Designing a minibinder against riboflavin kinase

The starting design is a 64-residue minibinder that lays its second strand and its helix against riboflavin kinase from Bacillaceae. Every structure and change in binding described here comes from computer prediction rather than laboratory measurement.

Target sequence: MNPIITSIHGKVVSGKQIGRTIGFPTANLYILSELPKLNYGVYGVIVNWKKERIPGIMNIGIRPTFNDGSEVSYEVHLLDFNNNIYHEEISVDIYFLVRNERIFKDSLELVKQIHSDISYVKGKFLFMDHSSEKDKNHFVSM

Starting binder sequence: NNEDEDDGQSYDVTLTLKSRAEKDGKTYTLDQTFDIPAKSKKVLREVIKLLVPMHLEMFEGIVN

A model of the two together, with the target as the first chain:
């Protein structure tokens, strides 16, 4: 059982996807809690929404603003999930770093990396689920 | 050289993938739209070859 690194609470807002994603459905977050003290990068997360626990990938990165400035962005892609959560408030449990932020030379390298990230996170959470079921069965056998 | 190889042009293609299935009396759909900037037809083709199975994997996960 891996412990949570930290948890954050935020509201799902519409956002322009500029730069790193080519149209994967992502939830941009306006953070309502304390900001996480984490390096920029891609993280494996569990999103808590309406009693559902949904595995996801969160990118903590920099995006340009209108006036040539920049701001920290928090973008979550939910794995195998297609419900509209726009305007919803969600809690995000951050479990592990997948990789640091990376610059991509083209869309092929970006998509290859996204595919690898998804596979890695699914594998990590599947293993964690099997360990949790073992613990439950041990308690029941008493 | 084939005309679909490095022709010195850039492309910005919009790809829409749609899936639909019924399971246990419930209908599932997944519609994804991708904007694909590519510096050659080869890059564009390779990106599409990855996106199609990724879409199908996501849809399978949604249904099951």
């Amino acid at each position: 059982m891996n412990p949570i690194i930290t948890s954050i609470h935020g509201k799902v807002v519409s956002g322009k996807q500029i730069g790193r994603t080519i149209g994967f459905p992502t939830a941009n977050l306006y953070i309502l809690s304390e900001l996480p003290k984490l390096n920029y990068g891609v993280y494996g997360v569990i999103v808590n929404w309406k009693k559902e626990r949904i595995p996801g990938i969160m990118n903590i990165g920099i995006r340009p603003t209108f006036n040539d400035g920049s701001e920290v962005s928090y973008e979550v892609h939910l794995l195998d999930f297609n419900n509209n959560i726009y305007h919803e408030e969600i809690s995000v449990d951050i479990y592990f770093l997948v990789r640091n932020e990376r610059i991509f030379k083209d869309s092929l390298e970006l998509v290859k990396q996204i595919h690898s990230d998804i596979s890695y996170v699914k594998g990590k959470f599947l293993f964690m689920d099997h360990s949790s079921e073992k613990d439950k069965n041990h308690f029941v056998s008493m | 050289n084939n005309e679909d190889e490095d022709d010195g042009q850039s492309y910005d293609v919009t790809l829409t993938l749609k899936s639909r299935a019924e399971k246990d009396g419930k209908t599932y759909t997944l519609d994804q739209t991708f904007d694909i900037p590519a510096k050659s037809k080869k890059v564009l083709r390779e990106v599409i070859k990855l996106l199609v199975p990724m879409h199908l994997e996501m849809f399978e996960g949604i249904v099951n």

On the binder's strand, F34 rests on the target's I22, G23 and F24, L30 touches target N82, and T29 and P37 make backbone hydrogen bonds to target N82 and S107, respectively. On the binder's helix, E46, V47, L50, L51 and M54 cover the target helix from S107 to H115, with L51 and M54 also reaching target F24. Binder I62 lies against the target's D80, F81 and N82. Each mutant is made from, and compared with, the best design so far, called the working design.

The first mutant, F34L/V47S/M58N, replaces F34 on the target's I22 to F24 loop, V47 on target S107 and L108, and M58, which grazes target L78, D80 and F81. It is expected to be a far weaker binder, and no reliable bound arrangement emerges. Shrinking two hydrophobic contacts at once may remove too much buried surface.

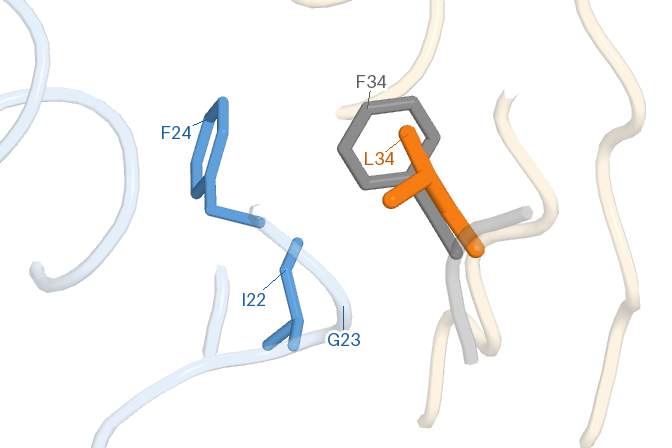
F34L is overlaid on the earlier pose beside target I22, G23 and F24, with the old side chain gray, the new one orange and target residues blue. The close-ups each come from a single predicted structure, whose polar contacts are dashed; only those that persist from model to model count as bonds in the text.

V47Y/M54H/I62L changes V47 along with M54, which meets target F24, I114 and H115, and I62, on target D80 to N82. The predicted loss is large, and the binder's placement becomes uncertain. Rigid, partly polar rings may fit poorly where valine and methionine sit.

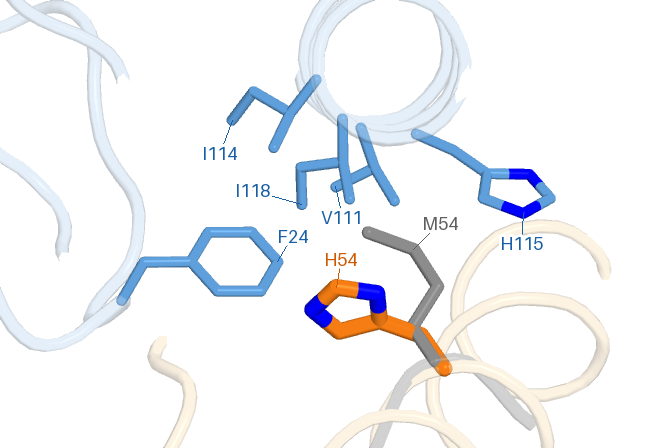
M54H is overlaid on the earlier pose among target F24, V111, I114, H115 and I118.

Q32L/F34W/P37Y alters the strand, where Q32 brushes target F24 and P25, F34 covers the same loop, and P37 meets target S107. This is predicted to destabilize the complex severely, leaving no dependable contacts. The larger rings may crowd the target, or losing proline may loosen the strand.

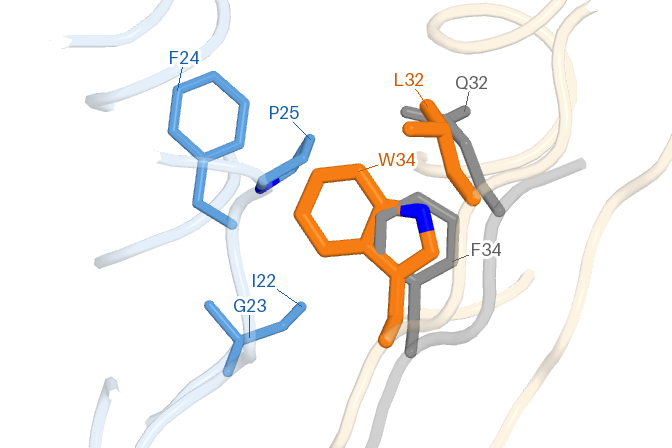
F34W and Q32L are shown with target I22, G23, F24 and P25.

L50I/L51H/M54F replaces L50 on target V111 and K112, L51 on target F24 and V111, and neighboring M54. It is expected to reduce affinity sharply, with no clear docking position. A polar histidine and two reshaped side chains plausibly spoil a hydrophobic fit, though their effects cannot be separated.

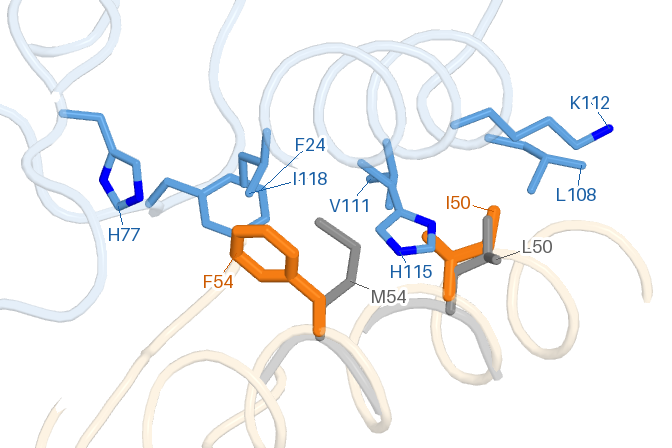
M54F and L50I are overlaid on the earlier pose with target F24, H77, L108, V111, K112, H115 and I118.

F34Y adds a hydroxyl to the ring lying on target I22, G23 and F24. Predicted binding is about the same, and F34 stays. The binder shifts: Y34 keeps target I22 and F24, while L30 leaves target N82 and L51 leaves target F24. A similar aromatic ring seems acceptable here.

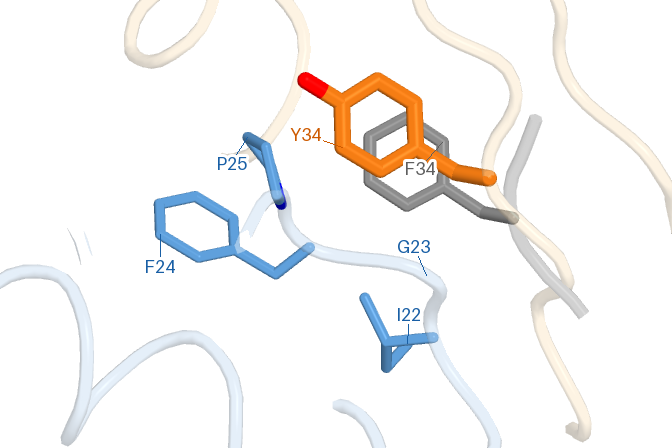
F34Y is shown with target I22, G23, F24 and P25.

Q9G/M58E changes a loop residue with no lasting target contact and the methionine skimming target L78, D80 and F81. Expected affinity hardly moves, and neither replacement is kept. E58 only grazes those residues and target H77, while binder Q32 settles on target P25. These contacts may be too light to matter.

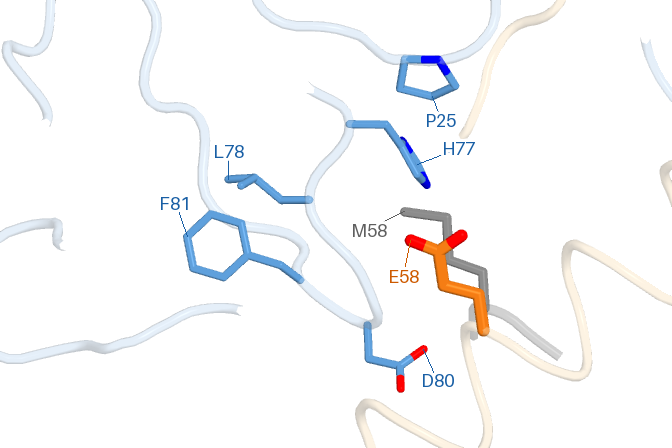
M58E is shown with target P25, H77, L78, D80 and F81.

In K39E/E46H, the old K39 lightly touches target K105 and D106, and E46 leans on target L108. The pair is predicted to diminish binding greatly, and the new contacts cannot be trusted. E39 might repel target D106, or histidine might fit poorly against target L108.

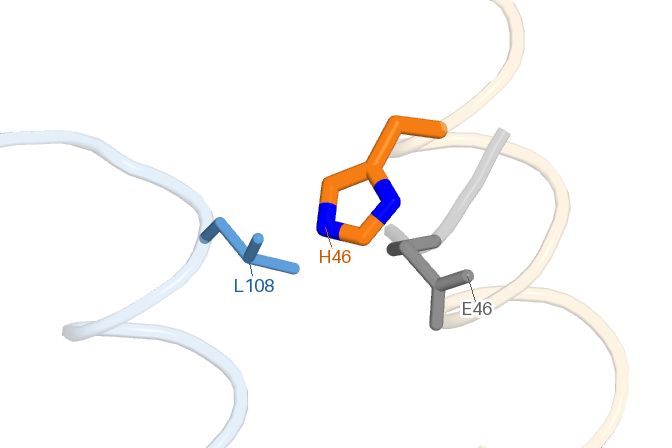
E46H is shown with target L108.

M54G/I62Y revisits the methionine on target F24, I114 and H115 and the isoleucine on target D80 to N82. A large predicted loss follows, without a credible bound structure. Glycine removes a hydrophobic side chain and tends to weaken helices, although the tyrosine could also contribute.

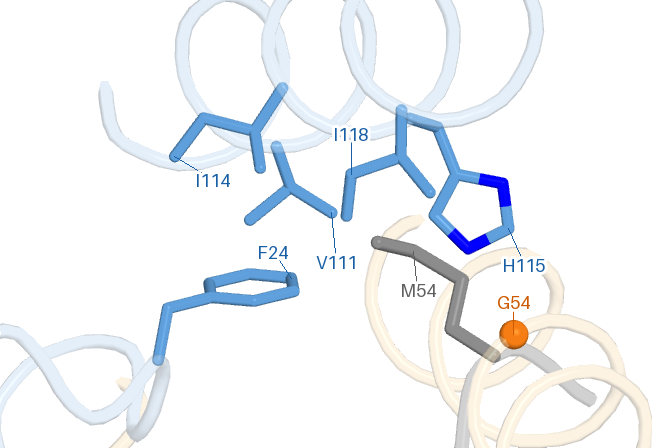
M54G is shown with target F24, V111, I114, H115 and I118.

L30Q/K39R/E46Q replaces L30 on target N82, K39 near target K105 and D106, and E46 on target L108. This mutant is expected to be a weaker binder. Q46 retains its contact, but Q30 only brushes target N82 and R39 finds no steady partner, so loosening at those two positions may be responsible.

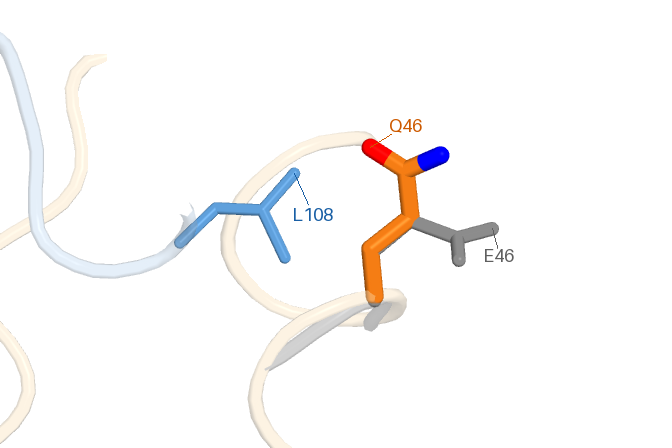
E46Q is shown with target L108.

V47I adds one carbon to the side chain against target S107 and L108. It is predicted to destabilize the complex. I47 touches the same residues, so the contacts do not explain the result, though space here may be tight.

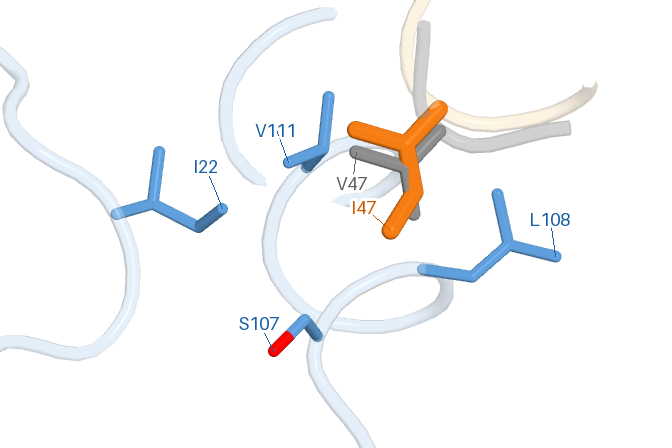
V47I is shown with target I22, S107, L108 and V111.

R20K/V43E/M58Y changes R20, which has no steady target partner, V43, which skims target D106 to L108, and the loosely engaged M58. Predicted binding is essentially unchanged, so the starting sequence remains the working design. E43 lies against target D106 and hydrogen bonds to the backbone of target S107. Y58 contacts target H77, D80 and F81 and bonds to the backbone of target L78 and F81. Binder K39 gains a bond to the backbone of target K105, while L30 loses target N82. More contacts need not mean a better prediction.

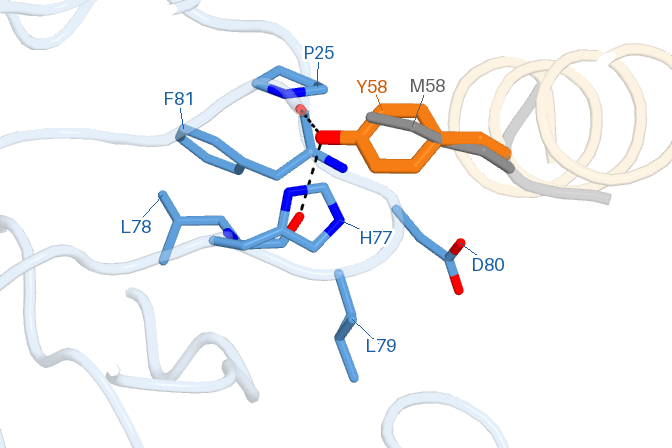
M58Y is shown with target P25, H77, L78, L79, D80 and F81.

V43E alone replaces the valine near target D106, S107 and L108. It is predicted to boost binding and becomes the working design. E43 again bonds to the backbone of target S107, while binder L51 loses target F24. Backbone NH groups at the start of a helix suit a carboxylate, which may outweigh repulsion from nearby target D106. The previous mutant's other replacements apparently offset this benefit.

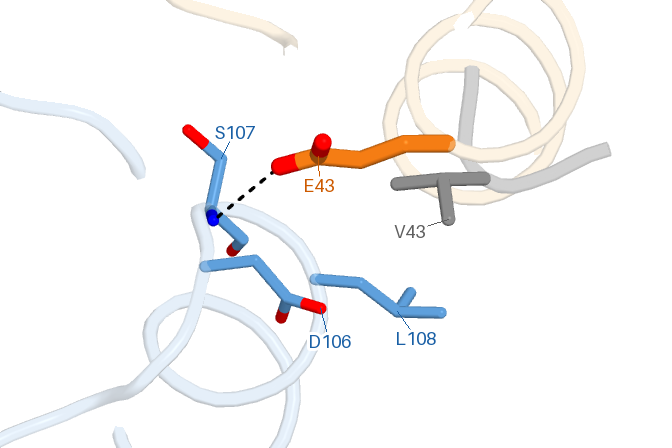
V43E is shown with target D106, S107 and L108.

Q32W/E57D/M58E replaces Q32, now resting on target P25, E57, which grazes target D80 and H115, and M58, now against target H77. The result is a predicted gain, and all three are carried forward. W32 covers target F24 and P25, D57 only brushes target D80, and E58 hydrogen bonds to target H77. Binder F34 gains contact with target I22, and binder D35 pairs its backbone with that residue's. Since M58E brings no predicted gain alongside Q9G, better seating of the strand by tryptophan is plausible, but no mutant isolates it.

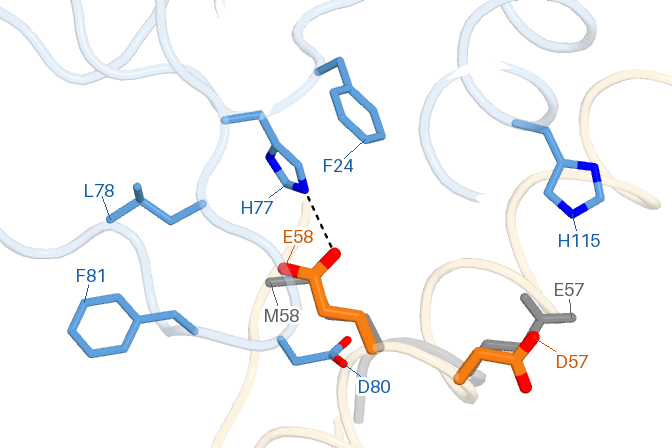
M58E and E57D are shown with target F24, H77, L78, D80, F81 and H115.

N2E/P53K changes a loop residue and a helix residue, neither in steady contact with the target. It is expected to enhance affinity, and both replacements join the working design. K53 just reaches target H115, while binder L30, L50 and M54 gain contacts with target N82, H115 and I114, respectively. Removing a proline may let the helix sit more evenly, though N2E could share the credit.

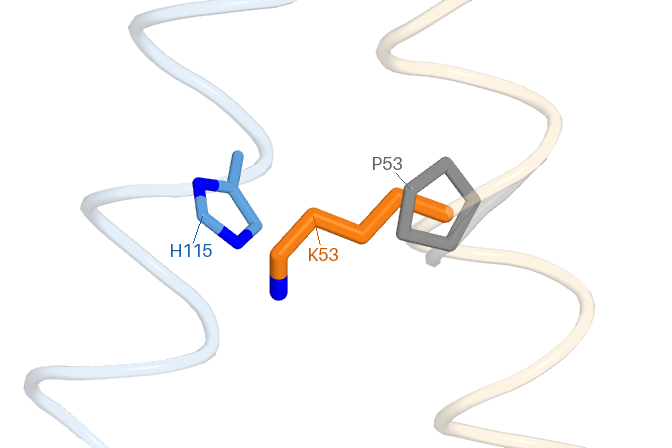
P53K is shown with target H115.

V47F/K53M/I62P replaces V47 on target S107 and L108, K53 near target H115, and I62 on target D80 and F81. A much weaker binder is expected, with no reliable placement. Phenylalanine may overfill position 47, and proline may distort the end of the binder's helix.

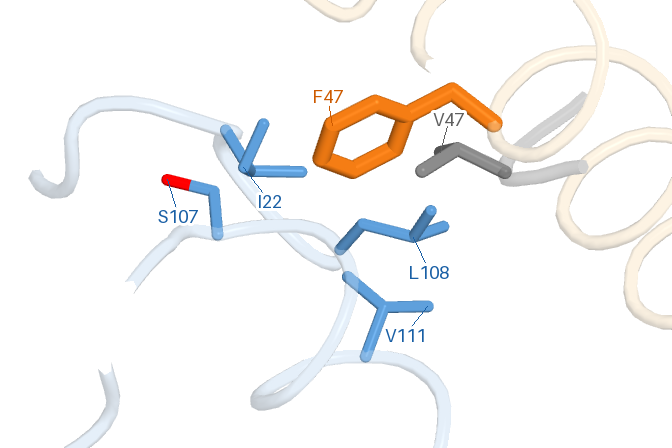
V47F is shown with target I22, S107, L108 and V111.

F34T/E43M/E58K changes the ring covering target I22 to P25 and the glutamates bonded to target S107 and H77. It is predicted to diminish binding drastically, leaving the complex poorly defined. Giving up the aromatic contact and both carboxylates together is a likely cause.

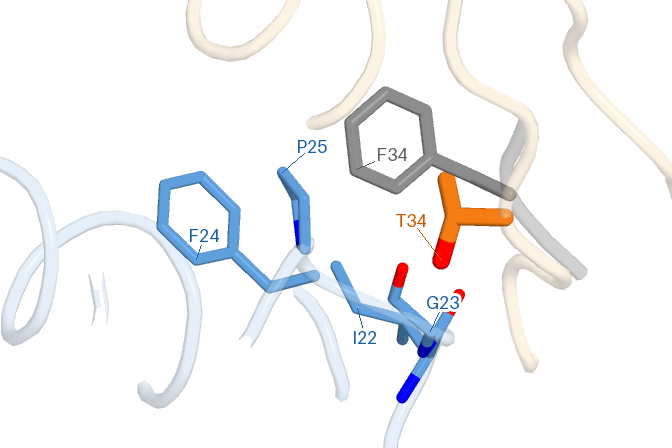
F34T is overlaid on the earlier pose with target I22, G23, F24 and P25.

E58Q neutralizes the glutamate that bonds to target H77 close to the negatively charged target D80. Predicted affinity stays about level, and E58 is retained. Q58 bonds instead to the backbone of target L78, D80 and F81, and binder I62 regains target N82. One polar arrangement seems to substitute for the other.

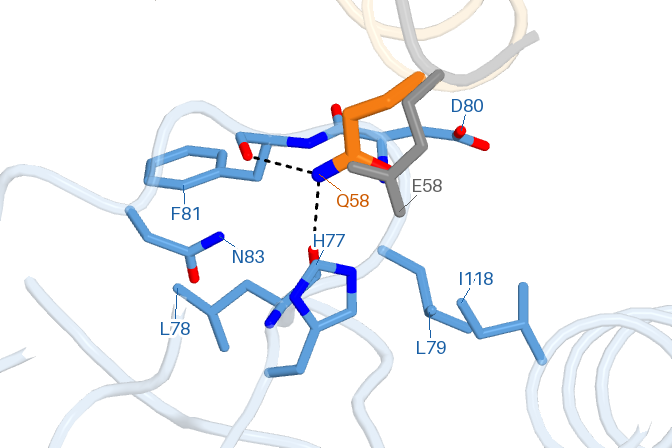
E58Q is shown with target H77, L78, L79, D80, F81, N83 and I118.

The best design overall carries N2E/Q32W/V43E/P53K/E57D/M58E. It has a confidently modelled interface and is expected to be a far stronger binder than the start.

Final binder sequence: NEEDEDDGQSYDVTLTLKSRAEKDGKTYTLDWTFDIPAKSKKELREVIKLLVKMHLDEFEGIVN

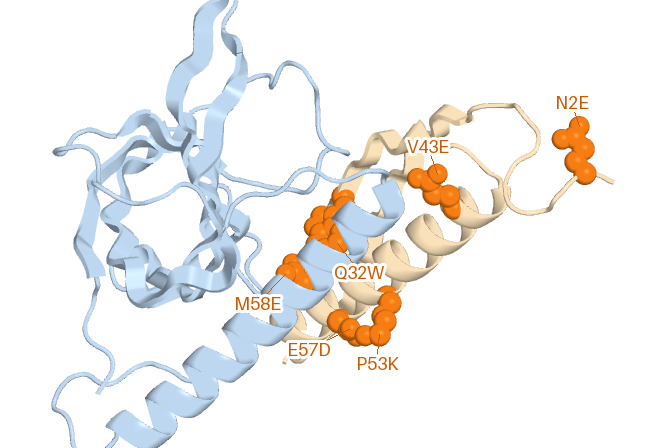
The final complex is shown with the target pale blue, the binder pale orange and the side chains that differ from the start as orange spheres.

Against this target, the predictions favor a binder strand with aromatic rings over the target's I22 to P25 loop: phenylalanine or tyrosine at 34 and, in the combination tried, tryptophan at 32. Along the target helix they favor a small valine at binder position 47 and the hydrophobic L50, L51 and M54, probably on a helix free of proline, while binder L30 and I62 cover the target's D80 to N82 loop. The clearest single predicted gain is glutamate at binder position 43, reaching the backbone of target S107, and position 58 accepts either glutamate or glutamine as a hydrogen-bonding partner. The predictions disfavor enlarging binder V47 and, on evidence from combined replacements only, removing the ring at 34 or putting rings, polar groups or glycine into the hydrophobic face of the binder's helix.